This site asks a binder to solve two problems at once. Part of it is greasy and aromatic, lined by tryptophan, tyrosine, leucine and methionine side chains that reward close, water-excluding contact. Beside that lies a loop rich in glycine and alanine, which offers little side chain to hold and presents mainly backbone polar groups that need hydrogen-bonding partners. Arginines and a lysine around the rim add positive charge. The target is a nuclear transport factor 2 family protein from Nocardioides ochotonae, and the binder is a 67-residue minibinder. The structures and the effects on binding described here are all computed estimates, and only experiments could confirm them.

Target sequence: MAVTPERIRAVVEQYVELIGRGDADEIAGLYADGASLEDPVGREPLTGREQIRKFYANLAGADISTRLFEVRICGNEAVFHFEVATRAGDASYTVAPIDLMSFDEQGRITSMRAFWSQTDMKVS

Starting binder sequence: SGLTEESLLAIAENPMAEPDPDDPKEVHAARILFSSFPEWWEAFKERVAAGEADPVDIFEDIVGANQ

In the starting model, the binder's helix 2 supplied most of the contacts. Its Lys25, His28 and Arg31 formed hydrogen bonds to the backbone of the target's Asn58–Gly61 stretch, while Ala29 and Leu33 lay against the target's Tyr93. Phe37 and Trp40 covered the target's Gln118 and Met121, and the binder's C-terminal end reached Gln118 and Val123. Each mutant below was compared with the running best at that point, beginning with this design.

## Mutant 1: Ser36Glu

Ser36 sits near the end of helix 2, where its backbone formed a hydrogen bond to the target's Arg43. The swap put a longer, negatively charged side chain there. For the Ser36Glu mutant, the predicted binding affinity held steady, and the starting design remained the running best. The backbone hydrogen bond to Arg43 survived, Glu36 also rested against the target's Trp116, and the binder's Arg31 gained a hydrogen bond to Asn58. These additions brought no predicted benefit, perhaps because a charged group gains little from an aromatic neighbor.

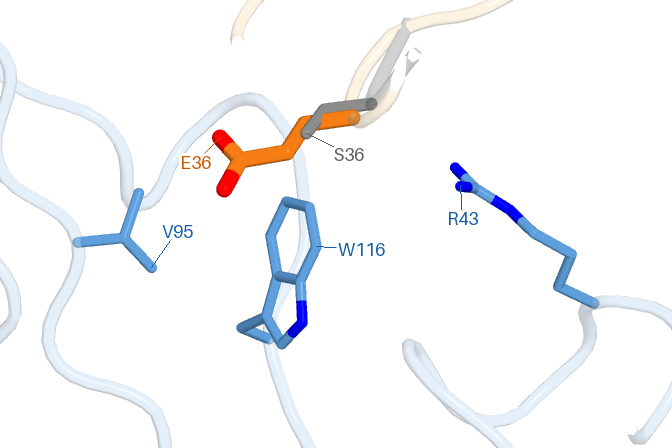
Close-up of Ser36Glu, with the old side chain in gray, the new one in orange, and the target's Arg43, Val95 and Trp116 in blue. Dashes in these pictures mark polar contacts in a single prediction; a bond that most other predictions lack is treated as absent in the text.

## Mutant 2: Leu33Gln

Leu33, in helix 2, placed a greasy side chain against the target's Tyr93. The swap kept a similar length but made the tip polar. The predicted effect of Leu33Gln on affinity was detrimental, and the swap was dropped. The model did not settle on a trustworthy bound arrangement, so no new contacts can be described. A likely reason is that a polar amide suits the face of Tyr93 less well than a hydrocarbon does.

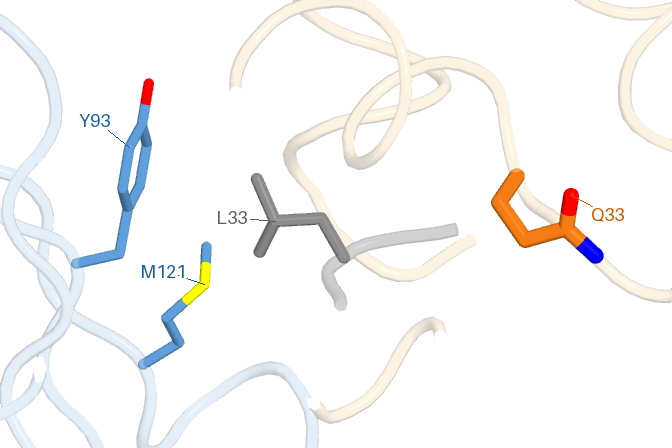
Close-up of Leu33Gln, laid onto the earlier design's pose, with the target's Tyr93 and Met121.

## Mutant 3: Pro38Glu

Pro38 begins helix 3 and lay against the target's Arg43. The swap replaced its compact ring with a flexible, negatively charged chain. The binder with Pro38Glu was predicted to bind the target less avidly than the running best, which stayed unchanged. Its bound pose was too uncertain to yield contacts. Opposite charges might have been expected to favor Glu beside Arg43, but the prediction suggests that this attraction, if it formed, did not make up for losing proline.

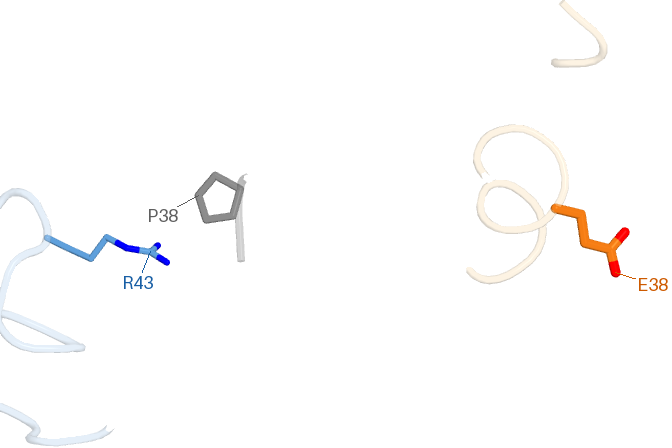
Close-up of Pro38Glu, laid onto the earlier design's pose, with the target's Arg43.

## Mutant 4: Pro38Ala

The same proline, still touching Arg43, was next cut back to a small, uncharged methyl group. Pro38Ala loosened the binder's predicted grip on the target, and the starting design was kept. Once more the modelled interface was not reliable enough to read. What Glu and Ala share is the absence of proline's rigid ring, so the ring itself probably matters here, whether for touching Arg43 or for shaping the start of the helix.

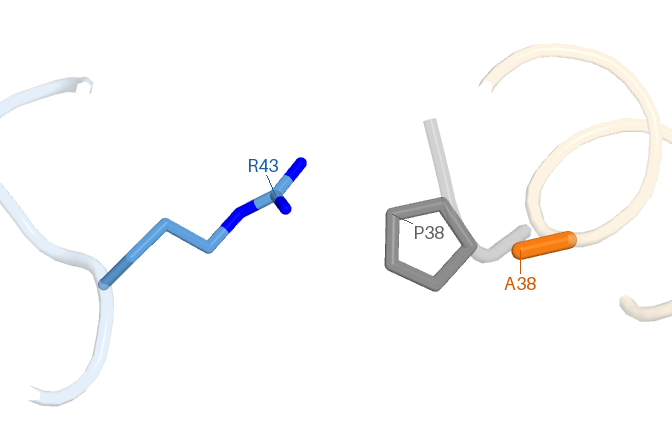
Close-up of Pro38Ala, laid onto the earlier design's pose, with the target's Arg43.

## Mutant 5: Lys25Gln

Lys25, in helix 2, used its side chain to hydrogen-bond to the backbone of Gly61 and also lay against Asp63 of the target. The swap exchanged a long, positively charged chain for a shorter, neutral amide. For the Lys25Gln mutant, the predicted binding affinity improved, and the swap was carried forward. Gln25 hydrogen-bonded to the backbone of both Gly61 and Asp63 and touched Ala62, Asp63 and Ala88. Elsewhere, the binder's Glu18 formed a salt bridge with the target's Arg53. The additional backbone hydrogen bond probably helped, since this loop offers few side chains to grip.

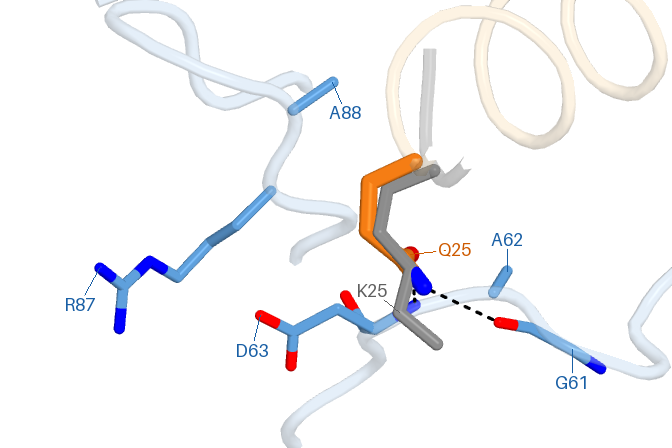
Close-up of Lys25Gln, with the target's Gly61, Ala62, Asp63, Arg87 and Ala88.

## Mutant 6: Glu26Met

Glu26, the next residue along helix 2, lay against the target's Ala88. The swap removed its negative charge and supplied a flexible, greasy chain. The predicted effect of Glu26Met on affinity was detrimental, so Glu26 was retained. No dependable pose emerged, and the new contacts remain unknown. Greasiness alone evidently did not secure a better predicted fit beside Ala88; the lost charge may have contributed.

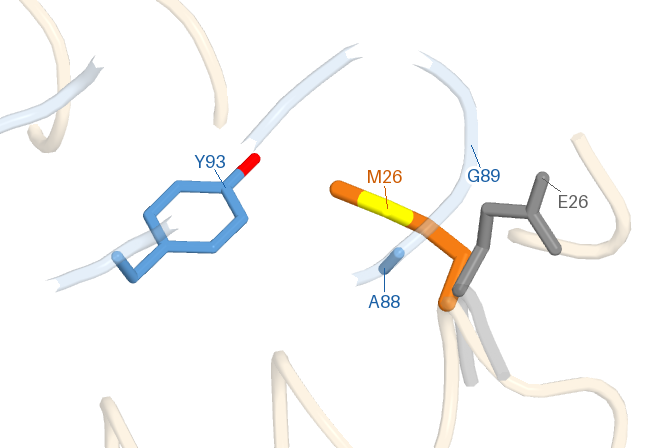
Close-up of Glu26Met, with the target's Ala88, Gly89 and Tyr93.

## Mutant 7: Phe37Ile and Trp41Arg

Two swaps were made together. Phe37, in the loop after helix 2, touched the target's Trp116, Gln118 and Met121; Trp41, in helix 3, had no steady contact with the target. The binder with Phe37Ile and Trp41Arg was predicted to bind the target far more avidly than the running best, and both swaps were carried forward. Ile37 kept all three of Phe37's contacts, and Arg41 still had none. Around them, Arg31 came to rest on Asn58, Leu33 on Met121 and Ser36 on Trp116, while the Glu18–Arg53 salt bridge and a hydrogen bond from Trp40 to Gln118 disappeared. The smaller Ile may have let its neighbors sit closer, but the two swaps were never separated, so neither can claim the gain.

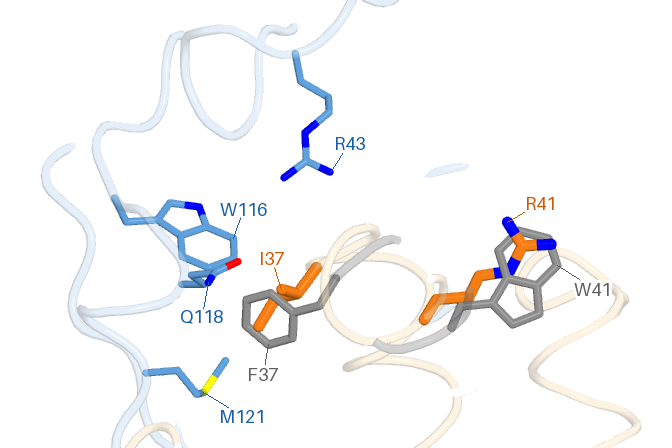
Close-up of Phe37Ile and Trp41Arg, with the target's Arg43, Trp116, Gln118 and Met121.

## Mutant 8: Glu60Phe

Glu60, in helix 4, had no steady contact with the target. The swap replaced its charge with a large aromatic ring. Glu60Phe greatly loosened the binder's predicted grip on the target, and it was not kept. Phe60 did reach Gln118 and Met121, but the whole binder adopted a different pose. The bulky ring may have claimed greasy surface at the expense of the earlier arrangement.

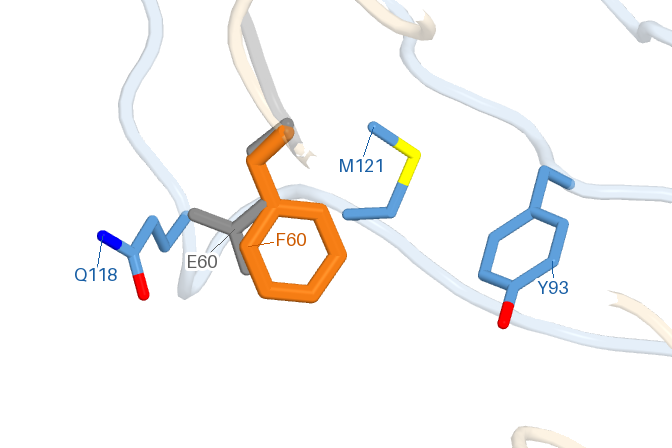
Close-up of Glu60Phe, with the old binder laid onto the new pose, and the target's Tyr93, Gln118 and Met121.

## Mutant 9: Gln67Asn

Gln67 is the binder's last residue. Its side chain hydrogen-bonded to the backbone of Met121 and Val123 and lay against Lys122 and Val123. The swap shortened it while keeping the amide. For the Gln67Asn mutant, the predicted binding affinity held steady, and the running best retained Gln67. Asn67 kept the Val123 contacts but lost those with Met121 and Lys122, as its shorter reach would suggest. Those extra contacts at the chain's end therefore seem to count for little.

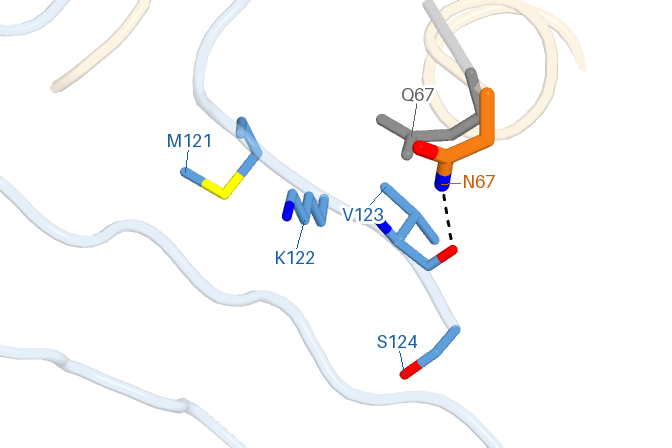
Close-up of Gln67Asn, with the target's Met121, Lys122, Val123 and Ser124.

## Mutant 10: His28Ser

His28, in helix 2, hydrogen-bonded through its side chain to the backbone of Ala60 and lay against Gly61 and Ala62. The swap left a much smaller polar group. The predicted effect of His28Ser on affinity was strongly detrimental, and His28 was kept. Ser28 touched only Ala62, and the neighboring Gln25 lost both of its backbone hydrogen bonds, while Met16 gained a contact with Lys54. Serine is polar but short, and probably could not fill the space or make the reach that histidine had managed.

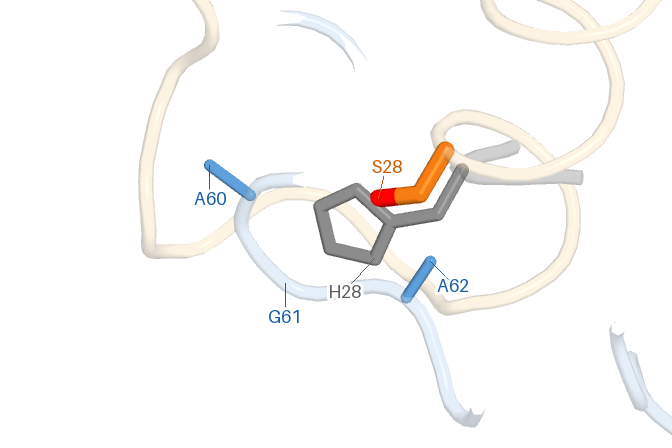
Close-up of His28Ser, with the target's Ala60, Gly61 and Ala62.

## Mutant 11: Ala29Leu

Ala29, in the middle of helix 2, rested its small methyl group against Tyr93. The swap offered a larger greasy side chain. The binder with Ala29Leu was predicted to bind the target less avidly than the running best, and the swap was dropped. Leu29 did touch more of the target, adding Thr86 and Ala88 to Tyr93, but Trp40 lost its contact with Met121. The added bulk may have disturbed the surrounding fit.

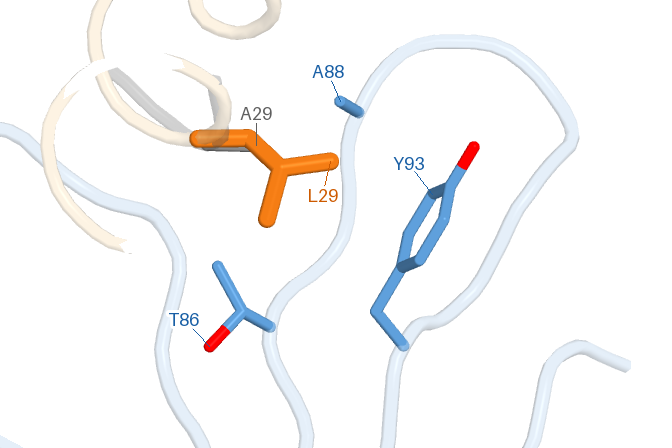
Close-up of Ala29Leu, with the target's Thr86, Ala88 and Tyr93.

## Mutant 12: Asn66Ile

Asn66, near the end of helix 4, hydrogen-bonded through its side chain to the backbone of Gln118. The swap exchanged that amide for a branched hydrocarbon. Asn66Ile loosened the binder's predicted grip on the target, and Asn66 was retained. Ile66 found greasy company in Ile64, Val84 and Tyr93, but the binder had shifted to a different pose. A hydrocarbon cannot replace the lost hydrogen bond, which may be part of the cost.

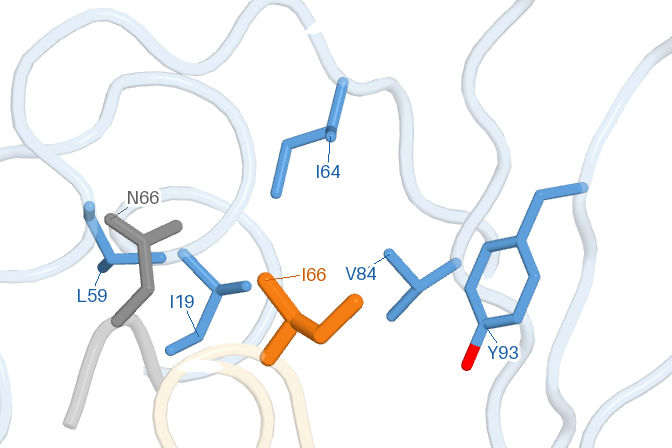
Close-up of Asn66Ile, with the old binder laid onto the new pose, and the target's Ile19, Leu59, Ile64, Val84 and Tyr93.

## Mutant 13: Trp40Asn

Trp40, in helix 3, set its broad aromatic side chain against Met121. The swap replaced it with a small polar one. For the Trp40Asn mutant, the predicted binding affinity declined sharply, and Trp40 stayed. Asn40 hydrogen-bonded to Gln118, but Arg31 lost its contacts with Asn58 and Ile37 lost its contact with Met121. One new hydrogen bond probably could not repay the loss of so much greasy surface.

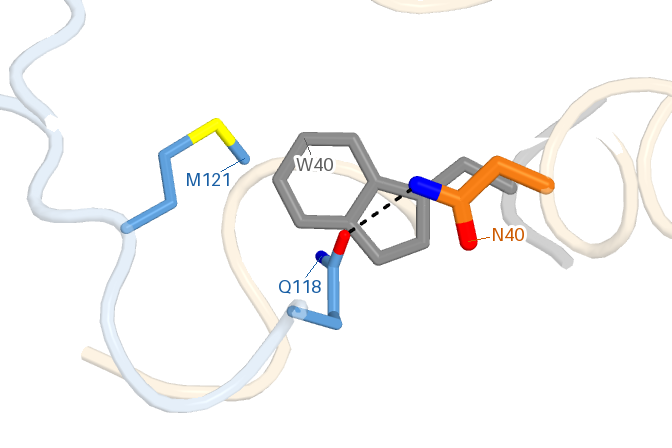
Close-up of Trp40Asn, with the target's Gln118 and Met121.

## Mutant 14: His28Val

Position 28 was revisited, with His28 still bonded to the backbone of Ala60 and resting on Gly61 and Ala62. This swap brought in a compact, greasy side chain. The predicted effect of His28Val on affinity was detrimental, though less severely so than that of His28Ser, and His28 remained. Val28 touched only Ala62. Pro19 lost Ala60, Gln25 lost Ala62, and Arg31 lost its hydrogen bond to the backbone of Asn58. Like serine, valine is smaller than histidine and failed to keep the Ala60 hydrogen bond, a plausible shared reason.

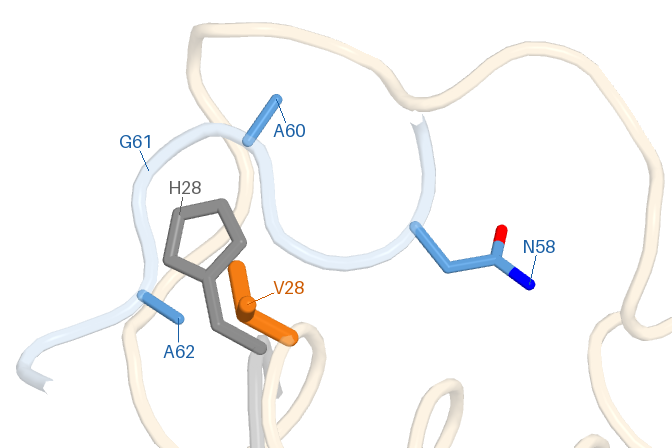
Close-up of His28Val, with the target's Asn58, Ala60, Gly61 and Ala62.

## Mutant 15: Leu33Met

By this stage Leu33 touched both Tyr93 and Met121. The swap kept the side chain greasy but made it longer and unbranched. The binder with Leu33Met was predicted to bind the target more avidly than the running best, and the swap was carried forward. Met33 held the same two residues. Pro15 and Met16 gained contacts with Asn58 as Arg31 lost its own, and Trp40 moved from Met121 to Tyr93. Methionine's flexibility may have allowed a better fit, although the contacts alone do not settle the matter.

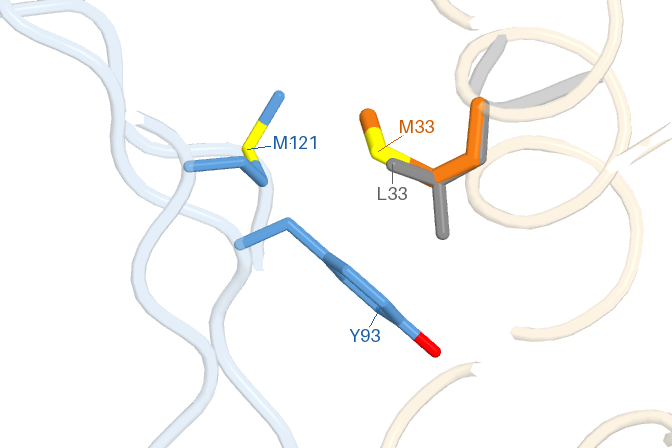
Close-up of Leu33Met, with the target's Tyr93 and Met121.

## Mutant 16: Met16Leu and Glu26Gln

Two swaps were again combined. Met16, in the loop before helix 2, touched Asn58; Glu26 lay against Ala88. One swap changed the shape of a greasy side chain, and the other removed a negative charge. Together, Met16Leu and Glu26Gln loosened the binder's predicted grip on the target, and neither was kept. Leu16 had only marginal contact with Asn58, while Gln26 still rested on Ala88. Pro15 lost its hydrogen bond to Asn58, and Arg31 regained one. The contacts do not show which swap was responsible.

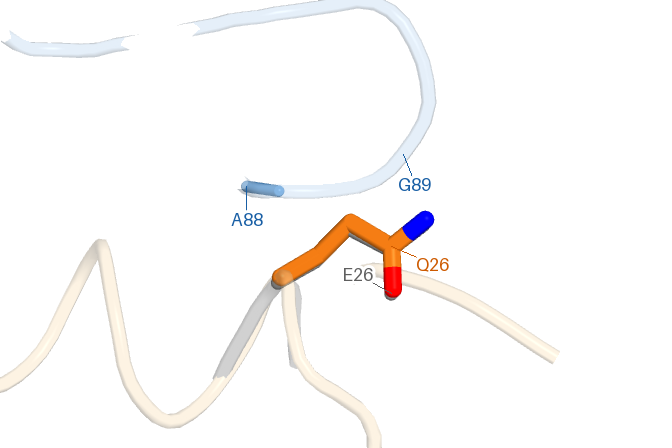
Close-up of Glu26Gln, with the target's Ala88 and Gly89.

## Mutant 17: Ser36Trp

Ser36 now lay against Trp116. The swap turned this small polar residue into the largest aromatic one. For the Ser36Trp mutant, the predicted binding affinity improved, and the swap was carried forward. Trp36 touched Leu59, Trp116 and Met121. Arg31 again rested on Asn58, Trp40 regained Met121, and the backbone of Asn66 hydrogen-bonded to that of Val123. Met16 lost Asn58, and Gln67 lost its hydrogen bond to Val123. The broad greasy contact probably outweighed these losses.

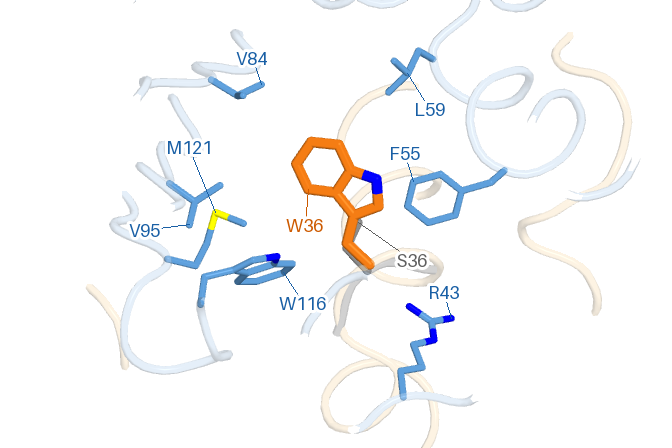
Close-up of Ser36Trp, with the target's Arg43, Phe55, Leu59, Val84, Val95, Trp116 and Met121.

## The best design

The overall best was this last mutant, which combined Lys25Gln, Leu33Met, Ser36Trp, Phe37Ile and Trp41Arg. It was predicted to bind far more strongly than the starting design, with a confidently modelled interface.

Final binder sequence: SGLTEESLLAIAENPMAEPDPDDPQEVHAARIMFSWIPEWREAFKERVAAGEADPVDIFEDIVGANQ

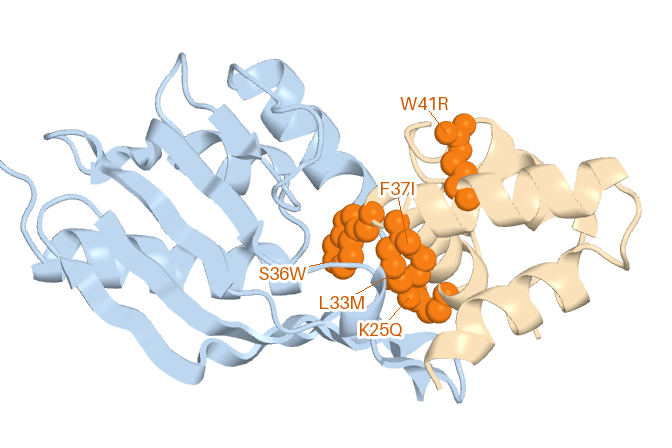
The whole final complex, with the target in pale blue, the binder in pale orange, and the side chains that differ from the start as orange spheres.

## What this target wants from a binder

The predictions favor a greasy core facing the target's Tyr93, Trp116 and Met121. Position 33 should be hydrophobic, with Met favored over Leu and Gln disfavored. Position 36 favors a broad aromatic such as Trp; Glu there was merely neutral. Trp40 should stay large and aromatic. Ile37 kept the contacts of Phe37, but its benefit cannot be separated from that of Arg41.

Along the Ala60–Asp63 loop, the predictions favor side chains that reach the backbone. Gln25 did so better than Lys. His28 was preferred to Ser or Val, although its hydrogen bond to Ala60 was absent from the final model, so its size may matter as well. Asn66 should remain polar to serve Gln118, whereas the chain's last residue tolerated a shorter amide.

Some positions call for restraint. Ala29 is better left small than enlarged to Leu, Pro38 is best kept, and a large aromatic at position 60 should be avoided. Glu26 also seems worth keeping, though half of that evidence comes from a paired mutant. The broader lesson is that extra contacts did not guarantee a better prediction: Leu29, Phe60 and Ile66 all touched more target residues than their predecessors, yet each was predicted to weaken binding.